The site treated here sets a problem of mixed charge. Acidic side chains lie close to a lysine, and between them are aromatic and aliphatic patches and stretches of exposed backbone. A binder has to answer the acids with positive charge, keep that charge away from the lysine, and still bury enough nonpolar surface to hold on. The target was an antitoxin, or possibly one domain of it, and the binder was a nanobody. No measured affinities support what follows: the structures and the binding outcomes alike were computed. Residues are numbered sequentially along each chain as shown, not by an antibody scheme.

Target sequence: METYDIYFKEGTDFANKGFSLKDKAKAIRMAEDMLAERKGYVKDFVGGTISVMCKETKEEVWSKLIEEV

Starting nanobody: QVQLVESGGGLVQAGGSLRLSCAASRRDDSITRFAWFRQAPGKEREFVAKIYWEAGVTTYGDSVKGRFTISRDNAEYLVYLQMDSLKPEDTAVYYCAANTYSRRSDLPEAYDYWGQGTQVTVSS

Predicted starting complex, target first:
């Protein structure tokens, strides 16, 4: 069973939300919504990346640059 | 306009402790990181510590790692630097800084707001 979390990275610094989402598509939608809102952790990591990670395999299944606006 | 004011500096003996505070004149949602820098006479400004405001992630310069702790109080909008096991080489003016973007935030040029500094002197 694979579960997914949302990560934020800038250089060698990172943070994660700590989710265990079973639905990959839902996890990606949540990350996209967070990116669109540009609040909280996304704001902290502007200029870095937001990604969805499979917790079991450590595979990055989705990633976007958090653009400065 | 956000203004940063440091406090808590002073004279302390080697091996002692001191706690610095940084107050912002108002909350600014565009600020993403707070940091402490220090500068000794004749030297370049040195990165000491940073904190990502929302995530609470902290990073330290090699020379202070294990001895200093950066923290924040979200309710009072304050940032602290707890300095333990102080050495004479920690003597410097300590500056609070804040930025609104996430380029290499261990460099002074990444920071938009600066305090005027507080002197820390560690005697042997």
């Amino acid at each position: 069973m694979e579960t997914y979390d949302i990560y934020f990275k800038e250089g060698t610094d990172f943070a994660n939300k700590g989710f265990s989402l079973k639905d990959k598509a839902k996890a990606i939608r949540m990350a996209e919504d967070m990116l669109a809102e540009r609040k909280g952790y996304v704001k902290d990591f502007v200029g870095g990346t937001i990604s969805v990670m499979c917790k079991e395999t450590k595979e990055e299944v989705w990633s976007k640059l958090i653009e400065e606006v | 306009q956000v203004q940063l004011v440091e406090s808590g500096g002073g004279l302390v003996q080697a091996g002692g402790s001191l706690r610095l505070s940084c107050a912002a004149s108002r909350r600014d949602d565009s600020i993403t990181r707070f940091a402490w820098f220090r500068q000794a006479p004749g030297k370049e400004r040195e990165f000491v510590a940073k904190i990502y405001w929302e995530a609470g992630v902290t990073t330290y310069g090699d020379s202070v790692k294990g001895r200093f702790t950066i923290s924040r109080d979200n309710a009072e909008y304050l940032v602290y630097l707890q300095m333990d096991s102080l050495k004479p080489e920690d003597t410097a003016v300590y500056y609070c800084a804040a930025n609104t973007y996430s380029r290499r935030s261990d460099l002074p040029e990444a920071y938009d707001y600066w305090g005027q500094g507080t002197q820390v002197t560690v005697s042997s």

In the starting model, the binder's first two CDRs supplied most of the contacts. K50 formed a salt bridge with target D13, Y52 hydrogen-bonded to target E10 and D13, and E54 and A55 lay along the target segment from G40 to D44. In CDR3, S102 met target V46. This was the first working design.

The first mutant carried T32->S in CDR1 and S105->T in CDR3. What this pair did to predicted binding, relative to the working design, was essentially nothing. S32 still packed against target K43 and D44, as T32 had, and T105 kept the same marginal contact with target E10 as S105. Both mutations exchanged one small hydroxyl side chain for another, which probably explains the small effect. The working design was retained.

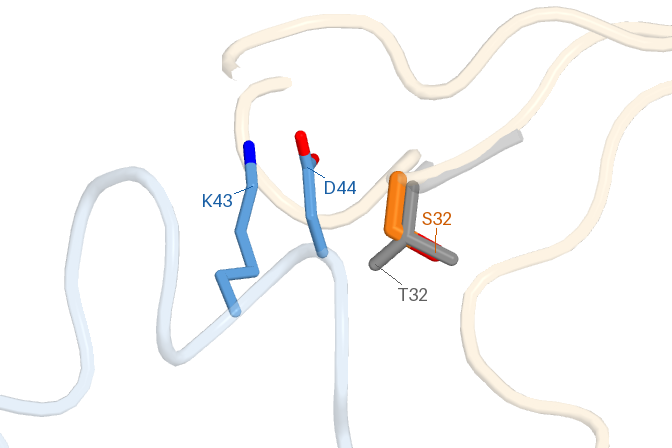
Close-up of T32->S beside target K43 and D44, with the old side chain in gray, the new one in orange and the target's residues in blue. Only one of the repeated predictions is pictured each time, with dashes for its possible hydrogen bonds; only those that persist from model to model count as bonds in the text.

The next mutant carried S102->L in CDR3. Under this mutation, binding to the target was predicted to be unaffected. S102 had packed on target V46 and hydrogen-bonded to its backbone through both its own backbone and its side chain. L102 lost those hydrogen bonds and made only slight contact with target E10, V46 and E68. The contacts alone would have suggested a loss, and they do not explain why none was predicted. The working design stayed as it was.

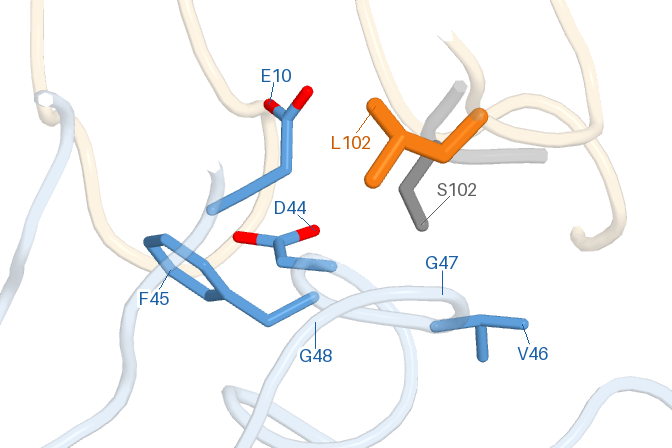
Close-up of S102->L near target E10, V46 and neighboring residues.

A double mutant then combined S30->N in CDR1 with Y52->F in CDR2. In the event of these mutations, affinity for the target was expected to stay put. Neither S30 nor N30 had a steady contact with the target. F52 gave up the hydrogen bonds that Y52 had made to target E10 and D13 but still packed on D13, D44 and F45. The retained aromatic ring may have been enough to preserve the interaction, although the two mutations were not separated. The double mutant was not carried forward.

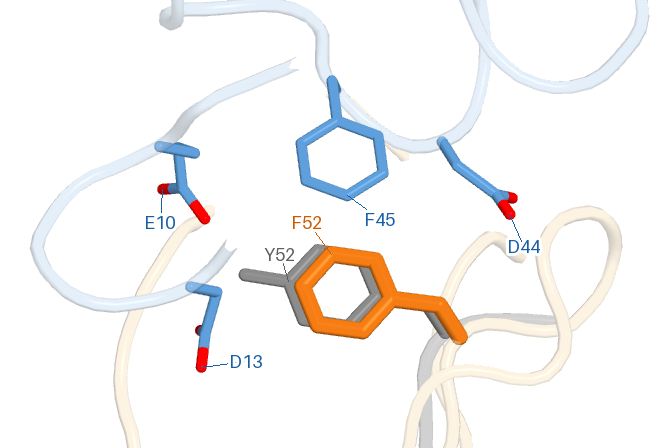
Close-up of Y52->F beside target E10, D13, D44 and F45.

The mutant R103->H altered CDR3 alone. The change seemed to hurt, with predicted binding worse than that of the working design. R103 had only grazed target E10, and H103 was not placed reliably enough for its contacts to be read. Histidine is largely uncharged at neutral pH, so a plausible reason is weaker attraction to the acidic E10. The mutation was dropped.

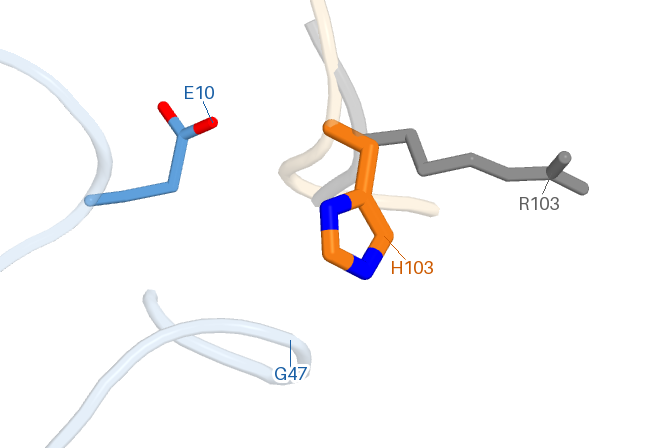
Close-up of R103->H near target E10 and G47.

The same position was then changed by R103->K. After this mutation, the binder was predicted to show parity in affinity with the working design. K103 made slight contacts with target E10 and G47, where R103 had touched only E10. Lysine keeps the positive charge of arginine, which probably accounts for the tolerance. The working design still had R103.

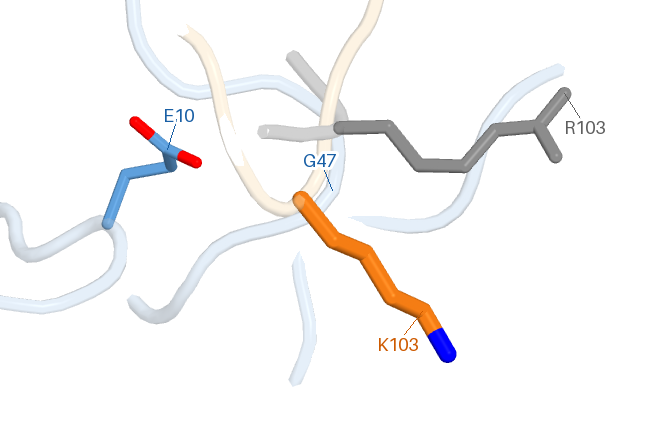
Close-up of R103->K near target E10 and G47.

The following mutant carried S102->T in CDR3. What it did to modelled binding, relative to the working design, was essentially nothing. S102 had its packing and hydrogen bonds at target V46, but the placement of T102 was too uncertain to say which of these survived. Threonine keeps the hydroxyl and adds only a methyl group, so the modest size of the change may be why it was tolerated. S102 was kept.

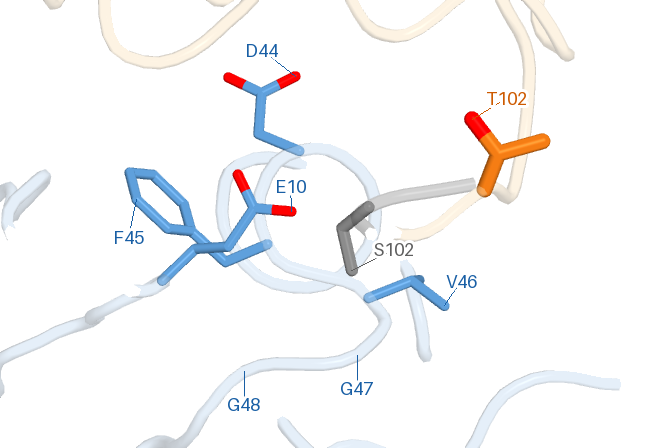
Close-up of S102->T near target V46 and its neighbors.

A quadruple mutant joined D29->N, Y52->R, S102->N and S105->T. Under these mutations, binding to the target was predicted to be worse. In the working design, the backbone of D29 hydrogen-bonded to target K43, Y52 packed on D13, D44 and F45, S102 engaged V46, and S105 lay at the edge of E10. None of the four replacements had a dependable modelled position. Replacing the aromatic Y52 with a charged arginine may have cost nonpolar packing, but the loss cannot be assigned to any one mutation. The working design was unchanged.

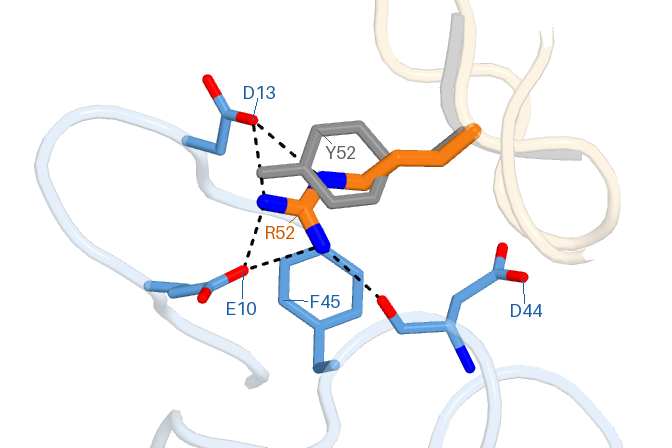
Close-up of Y52->R beside target E10, D13, D44 and F45.

Next, E54->Y in CDR2 was combined with Y101->K in CDR3. In the event of these two mutations, affinity for the target was predicted to increase. E54 had packed on target G40 and D44, with its backbone hydrogen-bonded to D44. Y54 kept all of this and also packed on K43. Y101 had packed on target E68, whereas K101 had no steady contact. The likeliest source of the gain is the larger, uncharged tyrosine, which replaced an acid lying near D44, though the pair was never split. This mutant became the working design, with Y54 and K101 carried forward.

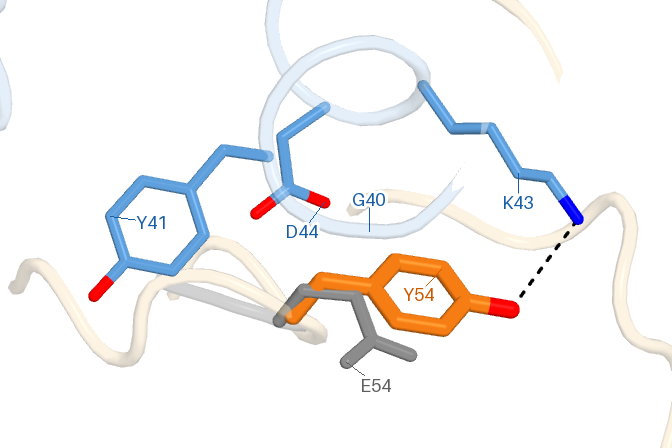
Close-up of E54->Y over target G40, Y41, K43 and D44.

R103->K was then tried again, now in the new background. The change seemed to do nothing to predicted affinity. Here the backbone of R103 hydrogen-bonded to target E10, and K103 kept only a marginal contact with that residue. As before, the conserved positive charge offers a simple reason for the tolerance. R103 remained in the working design.

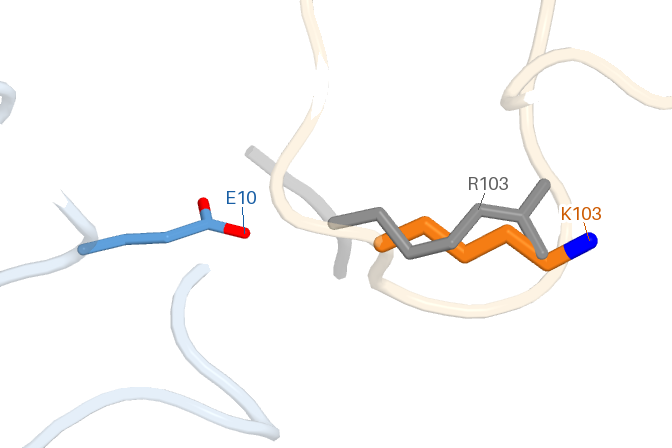
Close-up of R103->K near target E10.

A second quadruple mutant contained R33->S, K50->R, Y54->F and R103->E. After these mutations, the binder was predicted to show a large loss in affinity relative to the working design. R33 had formed a salt bridge with target E10, K50 had one with D13, Y54 had packed on G40, K43 and D44, and the backbone of R103 had bonded to E10. No replacement was modelled with confidence. Two positive charges facing an acidic surface were lost, and one of them became negative, which probably weakened attraction, but the individual contributions remain unknown. The mutant was discarded.

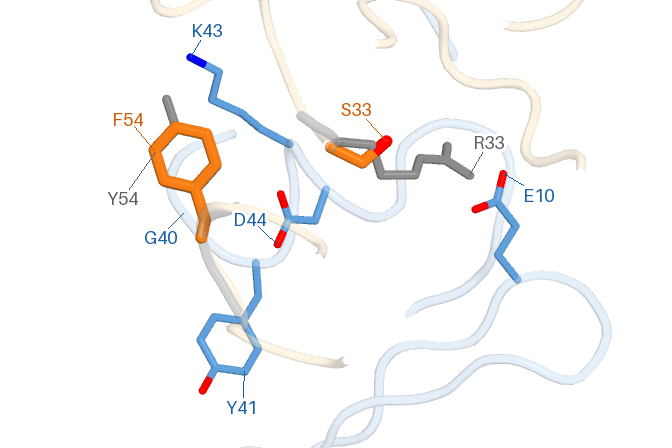
Close-up of Y54->F and R33->S, laid onto the earlier design's pose, near target E10, G40, Y41, K43 and D44.

Position 54 was next changed alone, by Y54->R. What this mutation did to computed binding, relative to the working design, was reduce it. R54 still packed on target G40, K43 and D44, kept the backbone hydrogen bond to D44 and gained a salt bridge with D44. It also placed its positive charge close to that of K43, and T32 lost its packing on K43. Repulsion between the like charges may have outweighed the new salt bridge. Y54 was retained.

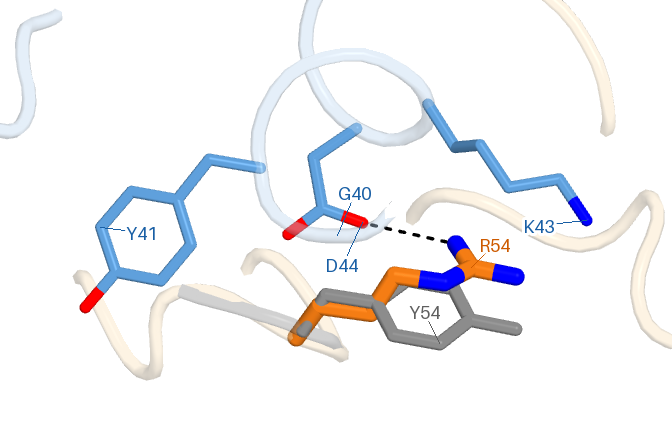
Close-up of Y54->R over target G40, Y41, K43 and D44.

Another quadruple mutant brought together D29->W, S30->N, R33->N and R104->L. Under these mutations, binding to the target was predicted to be far worse. The backbone of D29 had hydrogen-bonded to target K43, S30 had lain at the margin of K43, and R33 had formed its salt bridge with E10; R104 had no steady contact. The new side chains could not be placed reliably. Loss of the R33 charge is a reasonable suspect, but the bulky tryptophan at position 29 could also have contributed. The working design did not change.

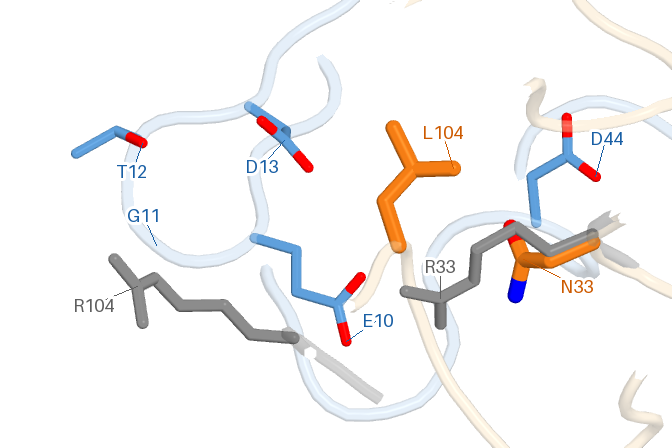
Close-up of R104->L and R33->N, laid onto the earlier design's pose, near target E10, D13, D44 and neighboring residues.

Two CDR2 mutations, K50->P and W53->I, were then made together. In the event of both, affinity for the target was expected to decrease. K50 had held target D13 in a salt bridge, while P50 only brushed against it. Residue 53 touched D44 slightly before and after. T58 and S105 gained hydrogen bonds to D13, but Y52 lost its hydrogen bond to E10, Y54 its packing on K43 and V57 its packing on A15. The uncharged proline could not replace the salt bridge, which is the probable reason for the loss. K50 and W53 stayed.

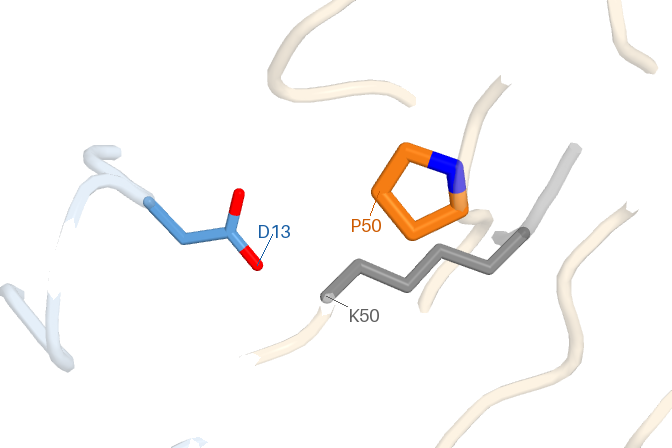
Close-up of K50->P beside target D13.

The following mutant paired R33->M in CDR1 with S102->D in CDR3. The change seemed to hurt badly, with a large predicted drop in binding. R33 had been in a salt bridge with target E10, and S102 had packed on V46 and hydrogen-bonded to its backbone. Neither M33 nor D102 had a trustworthy position. The pair removed a positive charge and added a negative one on a binder that faces acidic residues, a likely cause, although the two effects cannot be separated. Neither mutation was kept.

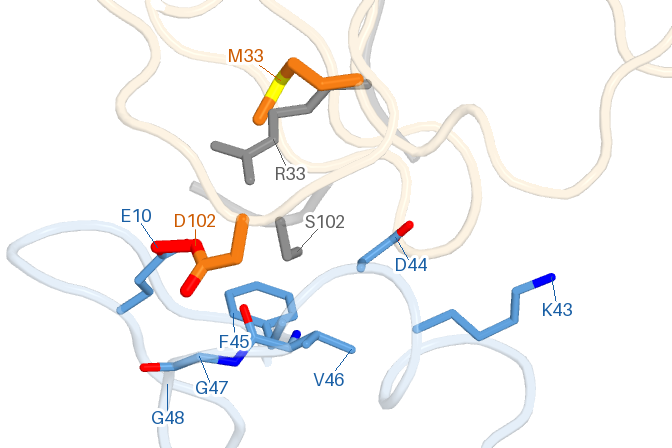
Close-up of S102->D and R33->M near target E10, K43, D44, V46 and neighboring residues.

Position 52 was changed alone by Y52->L. After this mutation, the binder was predicted to show a gain in affinity over the working design. L52 lost the hydrogen bonds of Y52 to target E10 and D13 but still packed on D13, D44 and F45. R33 gained a salt bridge with D13 and S102 packed on E10, while D29 lost its backbone hydrogen bond to K43 and T32 its packing there. Nonpolar packing therefore seems to have mattered more at this position than the tyrosine hydroxyl. L52 was carried forward in the new working design.

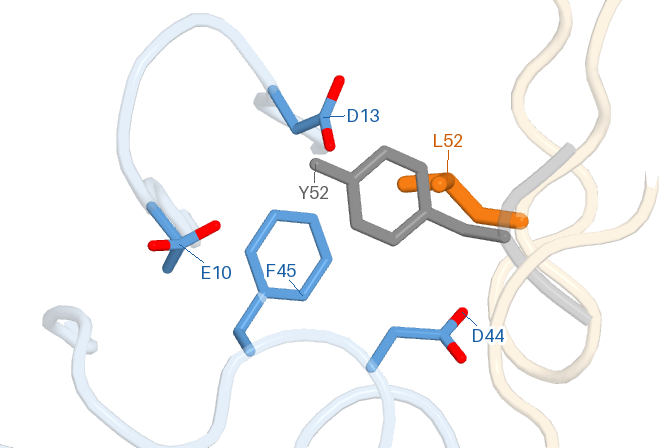
Close-up of Y52->L beside target E10, D13, D44 and F45.

The last mutant combined K50->R in CDR2 with N99->A, R104->N and D106->L in CDR3. What these mutations did to predicted binding, relative to the working design, was improve it. R50 kept the salt bridge with target D13, and the three CDR3 positions had no steady contact before or after. Elsewhere, D29 recovered its backbone hydrogen bond to K43 and T32 its packing on K43, but T32 lost D44, R33 lost its salt bridge with D13 and V57 its packing on A15. These mixed changes do not clearly explain the gain, and no single mutation can be credited. All four were retained.

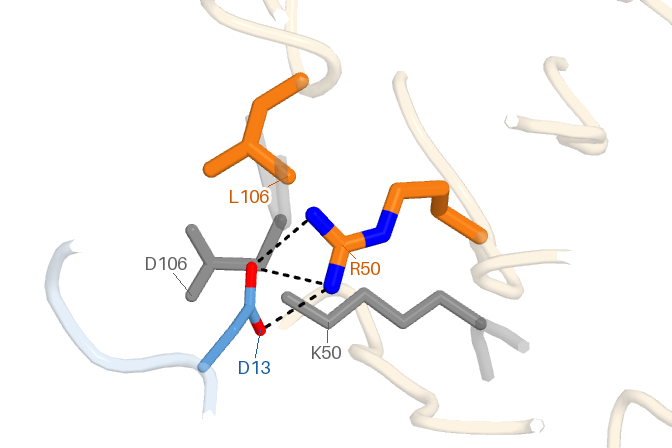
Close-up of K50->R and D106->L, with target D13 drawn.

This last mutant was the best design overall, and its predicted binding was far better than that of the starting nanobody.

Best design: QVQLVESGGGLVQAGGSLRLSCAASRRDDSITRFAWFRQAPGKEREFVARILWYAGVTTYGDSVKGRFTISRDNAEYLVYLQMDSLKPEDTAVYYCAAATKSRNSLLPEAYDYWGQGTQVTVSS

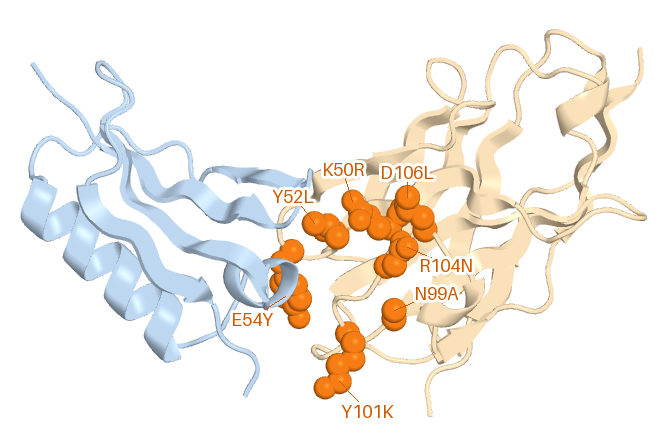
The whole final complex, with the target in pale blue, the binder in pale orange and the side chains that differ from the start as orange spheres.

Taken together, the predictions favor a binder that sets positive charge against target E10 and D13. Position 50 wants a basic side chain: lysine and arginine both bridged D13, while the mutant with proline was worse. Position 33 appears to want arginine, since every mutant lacking it fell far behind, though always alongside other mutations. Position 103 accepted lysine as readily as arginine but not histidine, and glutamate appeared only within a poor combination.

Position 52 favors a nonpolar side chain against D13, D44 and F45. Leucine was best, phenylalanine was tolerated, and arginine is doubtful. At position 54, tyrosine suits the surface formed by G40, K43 and D44, and a positive charge beside K43 is best avoided. Position 102 tolerated serine, threonine and leucine, while asparagine and aspartate occurred only in losing combinations. Small hydroxyl residues sufficed at position 32, and the backbone contact of D29 with K43 is worth preserving, though its separate value was not tested.